# Side-chain substitutions in a minibinder against a GIY-YIG nuclease family protein

The target is a GIY-YIG nuclease family protein from Calditrichota, or possibly one domain of it.

Target sequence: MEACYLYILYSPSLDRYYVGTSHKPHLRLKYHNSSPRGYTRGGRPWKLVYVKEFASRAVAQKWERWLKQQKNRHLIERMLRGEFNWGE

Starting binder sequence: DLDENPENLSLREAIALLEELVEEASRDMEGVFRRLQRIARRARNPDIKSIVSTIVTAMAAQRATLTPSIMKIYIRSAIEDLKQKLAAQ

Predicted complex (target, then binder):
């Protein structure tokens, strides 16, 4: 199975984070910043500020859903500082 | 050698250099990280400085768990940002 990544983008103009998963997060970032449509259109340019590798898409998507459900930017900011343990 | 004088890098030169660093990341992750830090510190071009500083900061926060695969993702994102800046000129 191919590795899948959880990634976090930051919009300076909106002061907001976006959480996603992809096998190729740098290409997803490019599309977020150039697509004529989508949730992230209004906050351009978005910057890649965090990447975490998981062994599968299913595991990465489980963590993506969990992180979105927390609705907690302080948690994201701890992750960006390296102060979060994925339980590995 | 483009990274010996990062002060004078153009956008096109920075893209070429970062593409070389992607290819070197698996062989010498620590050396690649140090070269990126030097570019972030010394580049005069504000787009190069800002874009490379962003990924250096993100990788530094993850330094203990950084892998070559993750480093390549960060470098490739910077390459795409630099290409967008170049296209906008």
């Amino acid at each position: 199975m191919e590795a899948c990544y959880l990634y976090i983008l930051y919009s300076p103009s909106l002061d907001r984070y976006y959480v996603g998963t992809s096998h190729k997060p740098h290409l997803r970032l490019k599309y977020h910043n150039s697509s004529p449509r989508g949730y992230t259109r209004g906050g351009r340019p978005w910057k890649l500020v965090y990447v975490k590798e998981f062994a599968s898409r299913a595991v990465a998507q489980k963590w993506e859903r969990w992180l979105k459900q927390q609705k907690n930017r302080h948690l994201i900011e701890r992750m960006l500082r390296g102060e979060f343990n994925w339980g590995e | 050698d483009l990274d010996e004088n990062p002060e004078n890098l153009s956008l096109r030169e920075a893209i070429a250099l970062l593409e070389e660093l992607v290819e070197e990341a698996s062989r010498d992750m620590e050396g690649v990280f140090r070269r990126l830090q030097r570019i972030a510190r010394r580049a005069r071009n504000p787009d190069i400085k800002s874009i490379v500083s962003t990924i250096v900061t993100a990788m530094a926060a993850q330094r203990a768990t950084l892998t070559p695969s993750i480093m390549k993702i960060y470098i490739r994102s910077a390459i795409e940002d630099l290409k967008q800046k170049l296209a906008a000129q």

All structures and changes in binding described here are computed predictions, not measurements.

1. The first variant combines Q62V and S77W and is predicted to bind much more weakly than the starting design. Originally, Q62 in binder helix 3 lies against target Y50 and hydrogen-bonds to the backbone of V51, while S77 in helix 4 touches target H26 and L48. The variant has no reliable modelled pose. Valine cannot make that side-chain hydrogen bond and tryptophan may be too bulky, but their effects cannot be separated here.

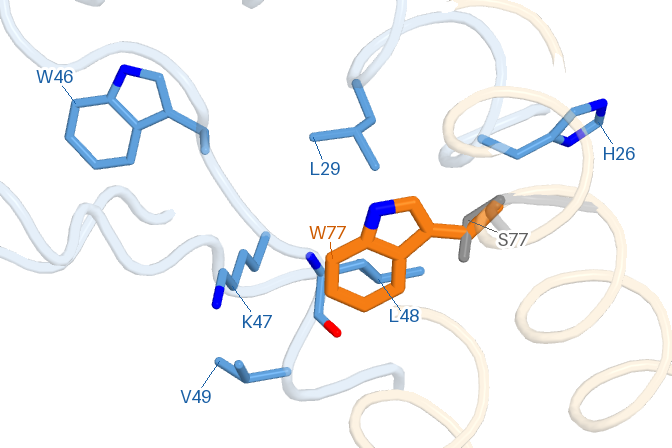
S77W, overlaid on the earlier pose near target H26, L29 and L48, with the old side chain gray, the new one orange and target residues blue. Throughout, dashed lines are the polar contacts of just the one model drawn; the description keeps to bonds found in a majority of the models.

2. S77V alone is predicted to impair binding. Valine keeps the contact with target H26 but exchanges L48 for L29 and K30. The binder shifts, so that its T54, A58 and A61 lose their partners while Q62 and I70 reach target L48. A branched side chain may not fit here without displacing the helices.

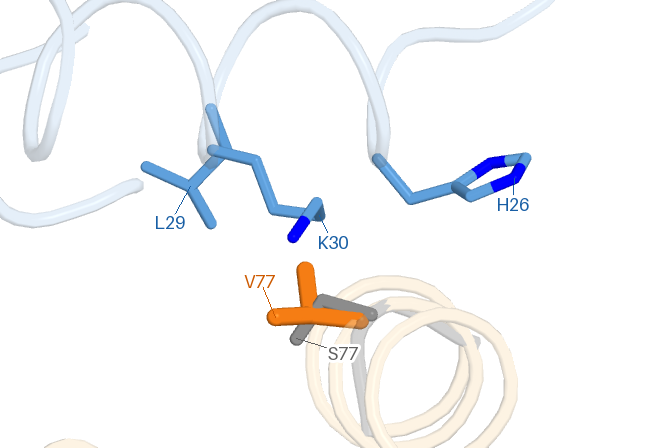
S77V beside target H26, L29 and K30, with the old binder superposed on the new pose.

3. With Q62I, computed binding goes down sharply. No dependable pose remains to show what replaces the glutamine's contacts with target Y50 and V51. Isoleucine, like valine, is branched near the backbone and lacks an amide, so it probably cannot reach and bond to the edge of this strand.

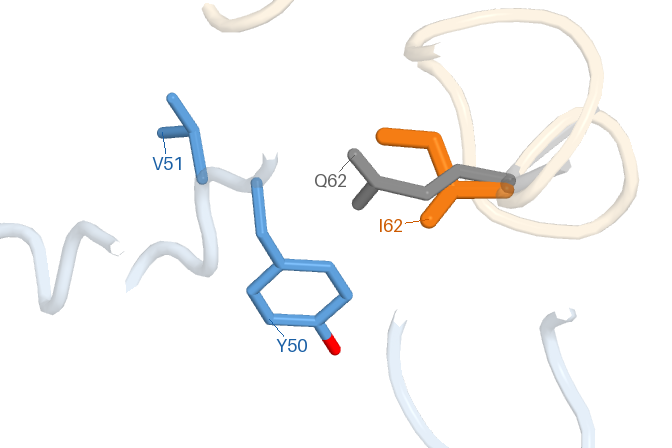
Q62I, placed on the earlier pose beside target Y50 and V51.

4. The predicted effect of I73E is strongly negative. The isoleucine, in helix 4, sits against a largely nonpolar patch formed by target Y5, P25 and V51, whereas the glutamate variant cannot be placed with confidence. Burying a carboxylate there would probably cost its hydration and offer little in return.

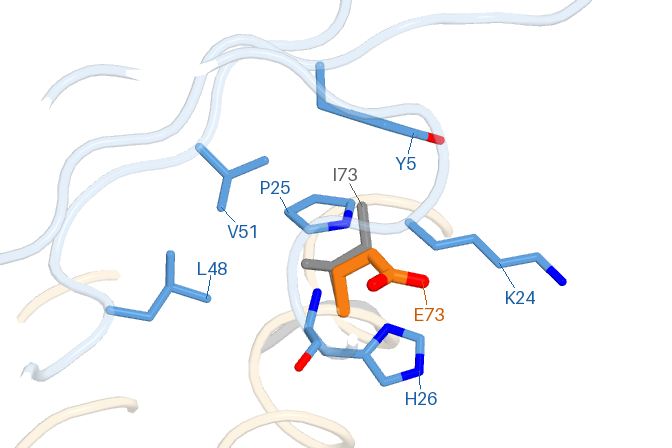
I73E, overlaid on the earlier pose among target Y5, P25, H26, L48 and V51.

5. A58G is predicted to impair binding severely. The alanine's methyl group rests on target V49, and without it the model settles on no clear pose. Glycine removes this contact and also tends to destabilize helices, so packing and the shape of helix 3 may both suffer.

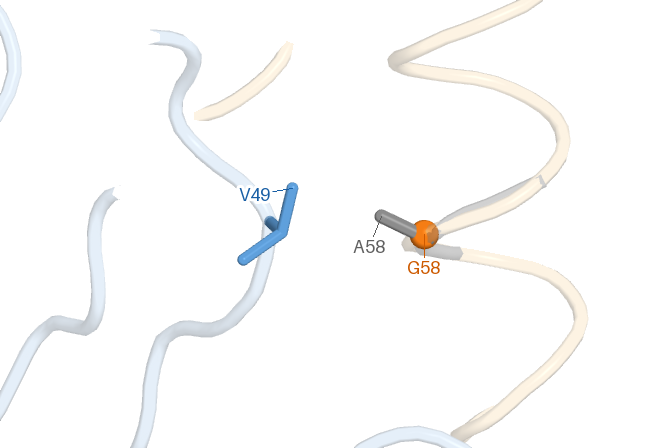
A58G next to target V49, shown on the earlier pose.

6. The T54S variant is predicted to bind far more weakly. T54, in helix 3, lies against target K47, and with serine the binder's placement becomes uncertain. Serine may be too small to cover the lysine's aliphatic stem, although one contact hardly explains so large an effect.

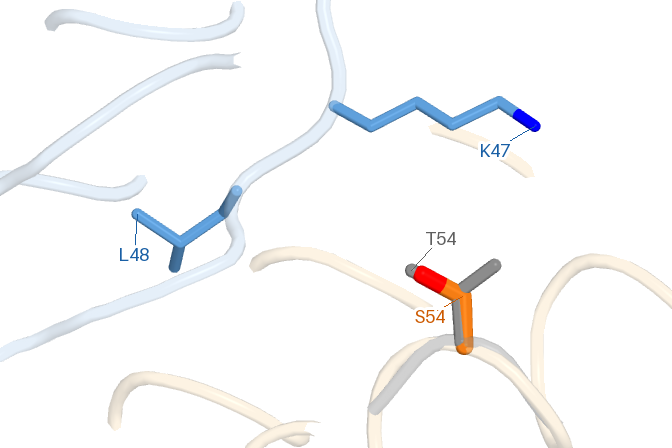
T54S, superposed on the earlier pose near target K47 and L48.

7. R76M is predicted to improve binding greatly, and this variant becomes the working design. Both side chains lie against target H26 from helix 4, so the gain does not come from a new partner. Methionine plausibly offers the histidine ring a flexible, unbranched nonpolar surface, while removing a positive charge that faces a lysine- and arginine-rich target helix.

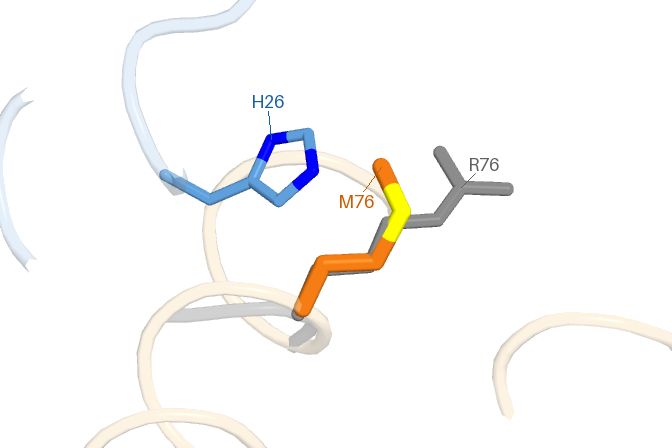
R76M beside target H26.

8. With M76L, computed binding falls far below that of the working design. Leucine still touches target H26, but the binder moves: its T54, A58 and Q62 lose their packing on target K47, V49 and Y50, and Q62 and I70 form contacts with L48. Hydrophobicity alone therefore seems insufficient, and leucine's branched shape may sit poorly against the ring.

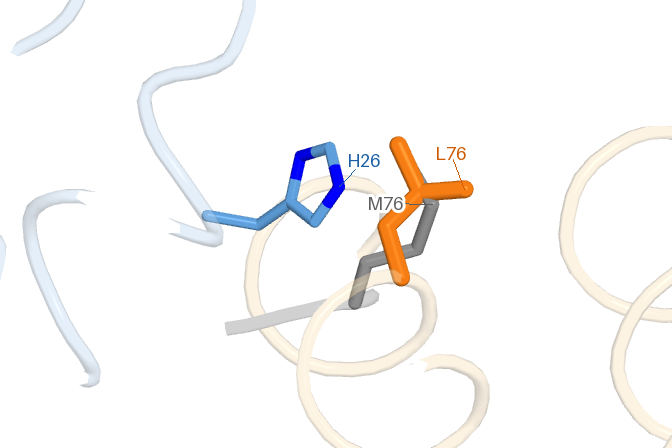
M76L beside target H26.

9. I73V has a large negative predicted effect. The shorter side chain keeps target P25 but trades Y5 and V51 for H26 and L48. The binder again shifts, and helix 3 gives up its packing along target K47, V49 and Y50. Together with the glutamate result, this suggests that position 73 needs both the nonpolar character and the reach of isoleucine.

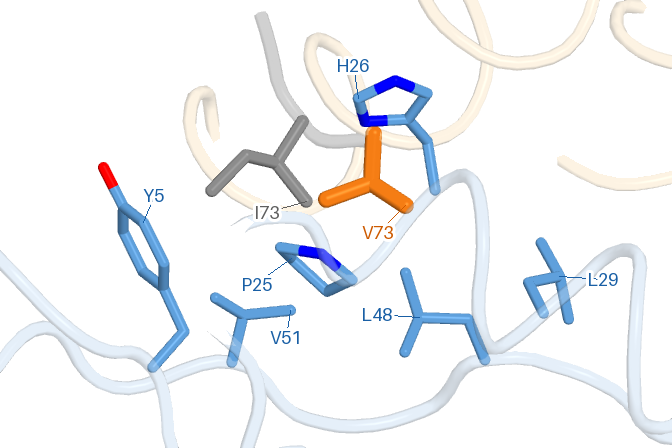
I73V among target Y5, P25, H26, L29, L48 and V51.

10. The S69R variant is predicted to bind more tightly, and the substitution joins M76 in the working design. Serine, in helix 4, only grazes target Y5 and E53, whereas arginine forms a salt bridge with E53. Its length and positive charge appear well matched to this acidic strand residue.

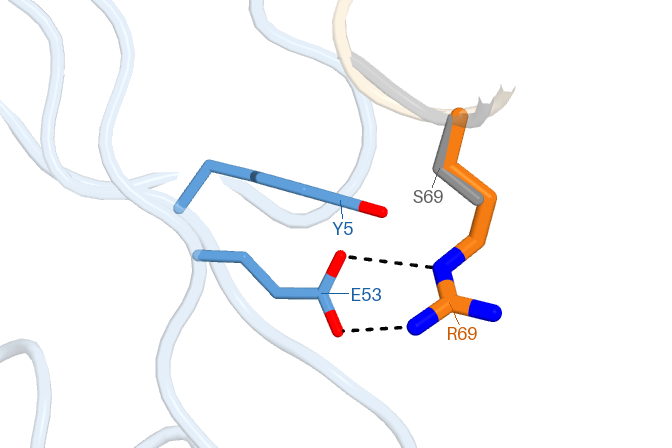
S69R near target Y5 and E53.

11. T54N leaves predicted binding essentially unchanged, so threonine stays. Asparagine preserves the contact with target K47 and adds a hydrogen bond to the backbone of L48. Unlike serine, it may be large enough to maintain the packing, while the new bond perhaps only repays the cost of removing water from the amide.

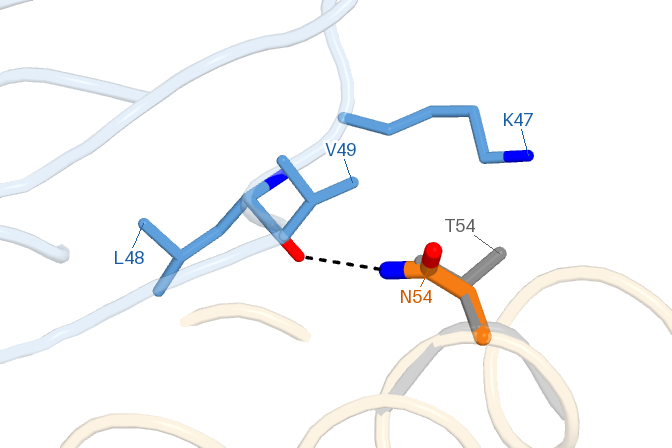
T54N alongside target K47, L48 and V49.

12. Combining S50D with Q84S makes no appreciable difference to computed binding, and neither is kept. Binder position 50 in helix 3, previously without a stable contact, gains a salt bridge to target K47. Position 84 in helix 4 loses its contact with target N33. The two changes may cancel, or both may matter little.

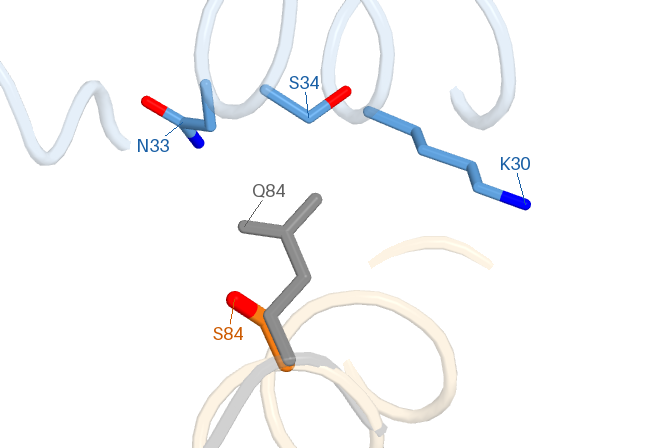
Q84S near target K30, N33 and S34.

13. R69N is predicted to impair binding greatly. Asparagine is too short and uncharged to reproduce the salt bridge with target E53, and no trustworthy pose emerges. That loss is not a full explanation, since the earlier serine also lacked the bridge yet allowed a defined pose. Asparagine's poor helix propensity may contribute.

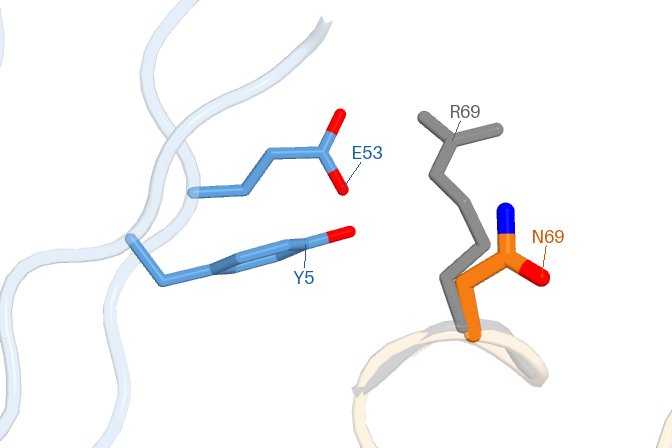
R69N, overlaid on the earlier pose near target Y5 and E53.

14. D81M and Q84L together have a positive predicted effect, and both enter the working design. In binder helix 4, D81 scarcely reaches target L29 and N33, but methionine rests on both. Leucine retains the glutamine's contact with target N33 and adds S34. Elsewhere, binder E80 regains its salt bridge to target K30, while S77 loses L48. Broader nonpolar coverage of the target helix is a likely benefit, though neither substitution can be credited alone.

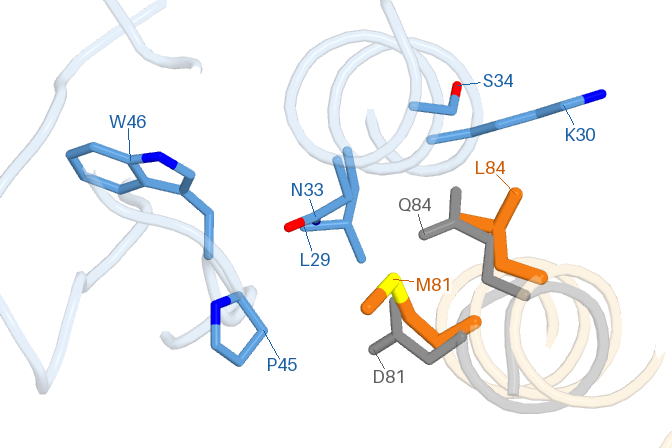
D81M and Q84L near target L29, K30, N33 and S34.

15. The variant carrying A58M and S77T is predicted to bind much more weakly. Methionine still touches target V49, and threonine adds L29 and L48 to the serine's contact with H26, but binder Y74 loses target Y50. Either larger side chain could be crowding a close-fitting interface. For threonine this would agree with the result for the similarly shaped valine, but the pair leaves the cause open.

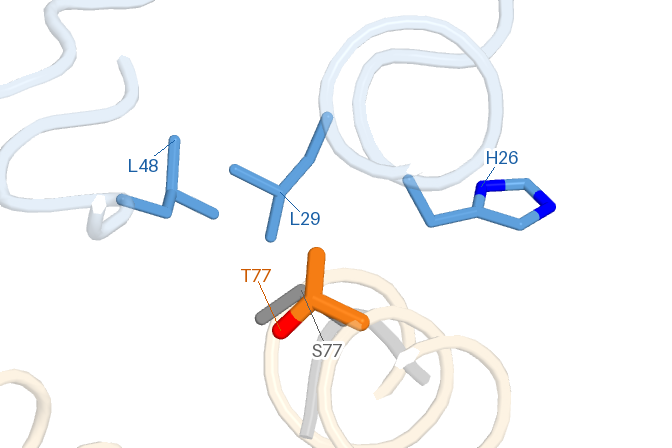
S77T among target H26, L29 and L48.

16. With Y74W and M76T, computed binding goes down steeply. Tryptophan, in helix 4, keeps the tyrosine's contacts with target L48, Y50 and V51 and adds V49, but loses the hydrogen bond to the V51 backbone. Threonine still touches target H26. Binder A58 and I70 lose their contacts with target V49 and V51, S77 moves from H26 to L48, and R69 gains a hydrogen bond to Y5. The missing tyrosine hydroxyl and the short, branched residue at 76 are both plausible causes.

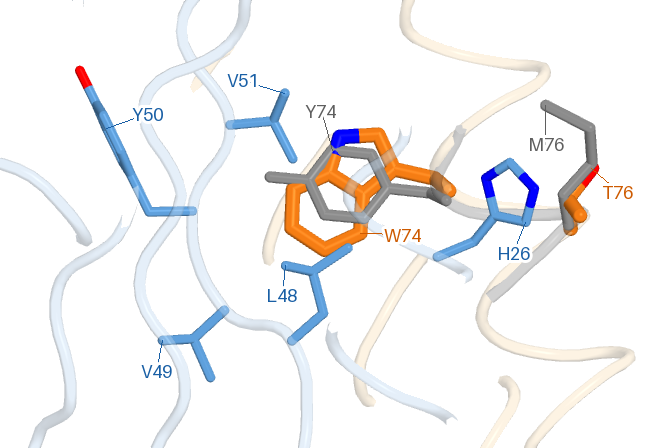
Y74W and M76T near target H26, L48, V49, Y50 and V51.

The best design overall is variant 14, which carries S69R, R76M, D81M and Q84L. It has a confidently modelled interface and is predicted to bind much more tightly than the starting design.

Final binder sequence: DLDENPENLSLREAIALLEELVEEASRDMEGVFRRLQRIARRARNPDIKSIVSTIVTAMAAQRATLTPRIMKIYIMSAIEMLKLKLAAQ

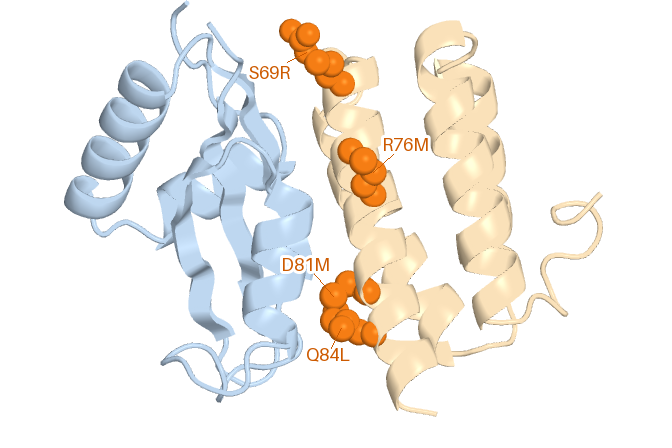
The final complex, with the target pale blue, the binder pale orange and the side chains that differ from the start as orange spheres.

Against this target, the predictions favor a binder that covers both the strand from K47 to E53 and the helix from P25 to S34. Binder helix 4 carries most of the interface. It is best served by isoleucine at 73 against target Y5, P25 and V51, supported by I70, and probably by tyrosine at 74 for its packing and its hydrogen bond to the V51 backbone. Along the target helix, the preferred residues are flexible methionine at 76 and small serine at 77 against H26, with methionine at 81 and leucine at 84, supported only as a pair, covering L29, N33 and S34. Binder R69 and E80 supply charges complementary to target E53 and K30.

In binder helix 3, the predictions favor threonine or asparagine at 54 against target K47, alanine at 58 against V49 and glutamine at 62 against Y50, while A61 rests on target R81. They disfavor charge or a shorter side chain at 73, branched residues at 62, 76 and 77, serine at 54, glycine at 58 and asparagine at 69. An added contact does not by itself improve predicted binding, and the variants that pull helix 3 away from the target strand all fare worse.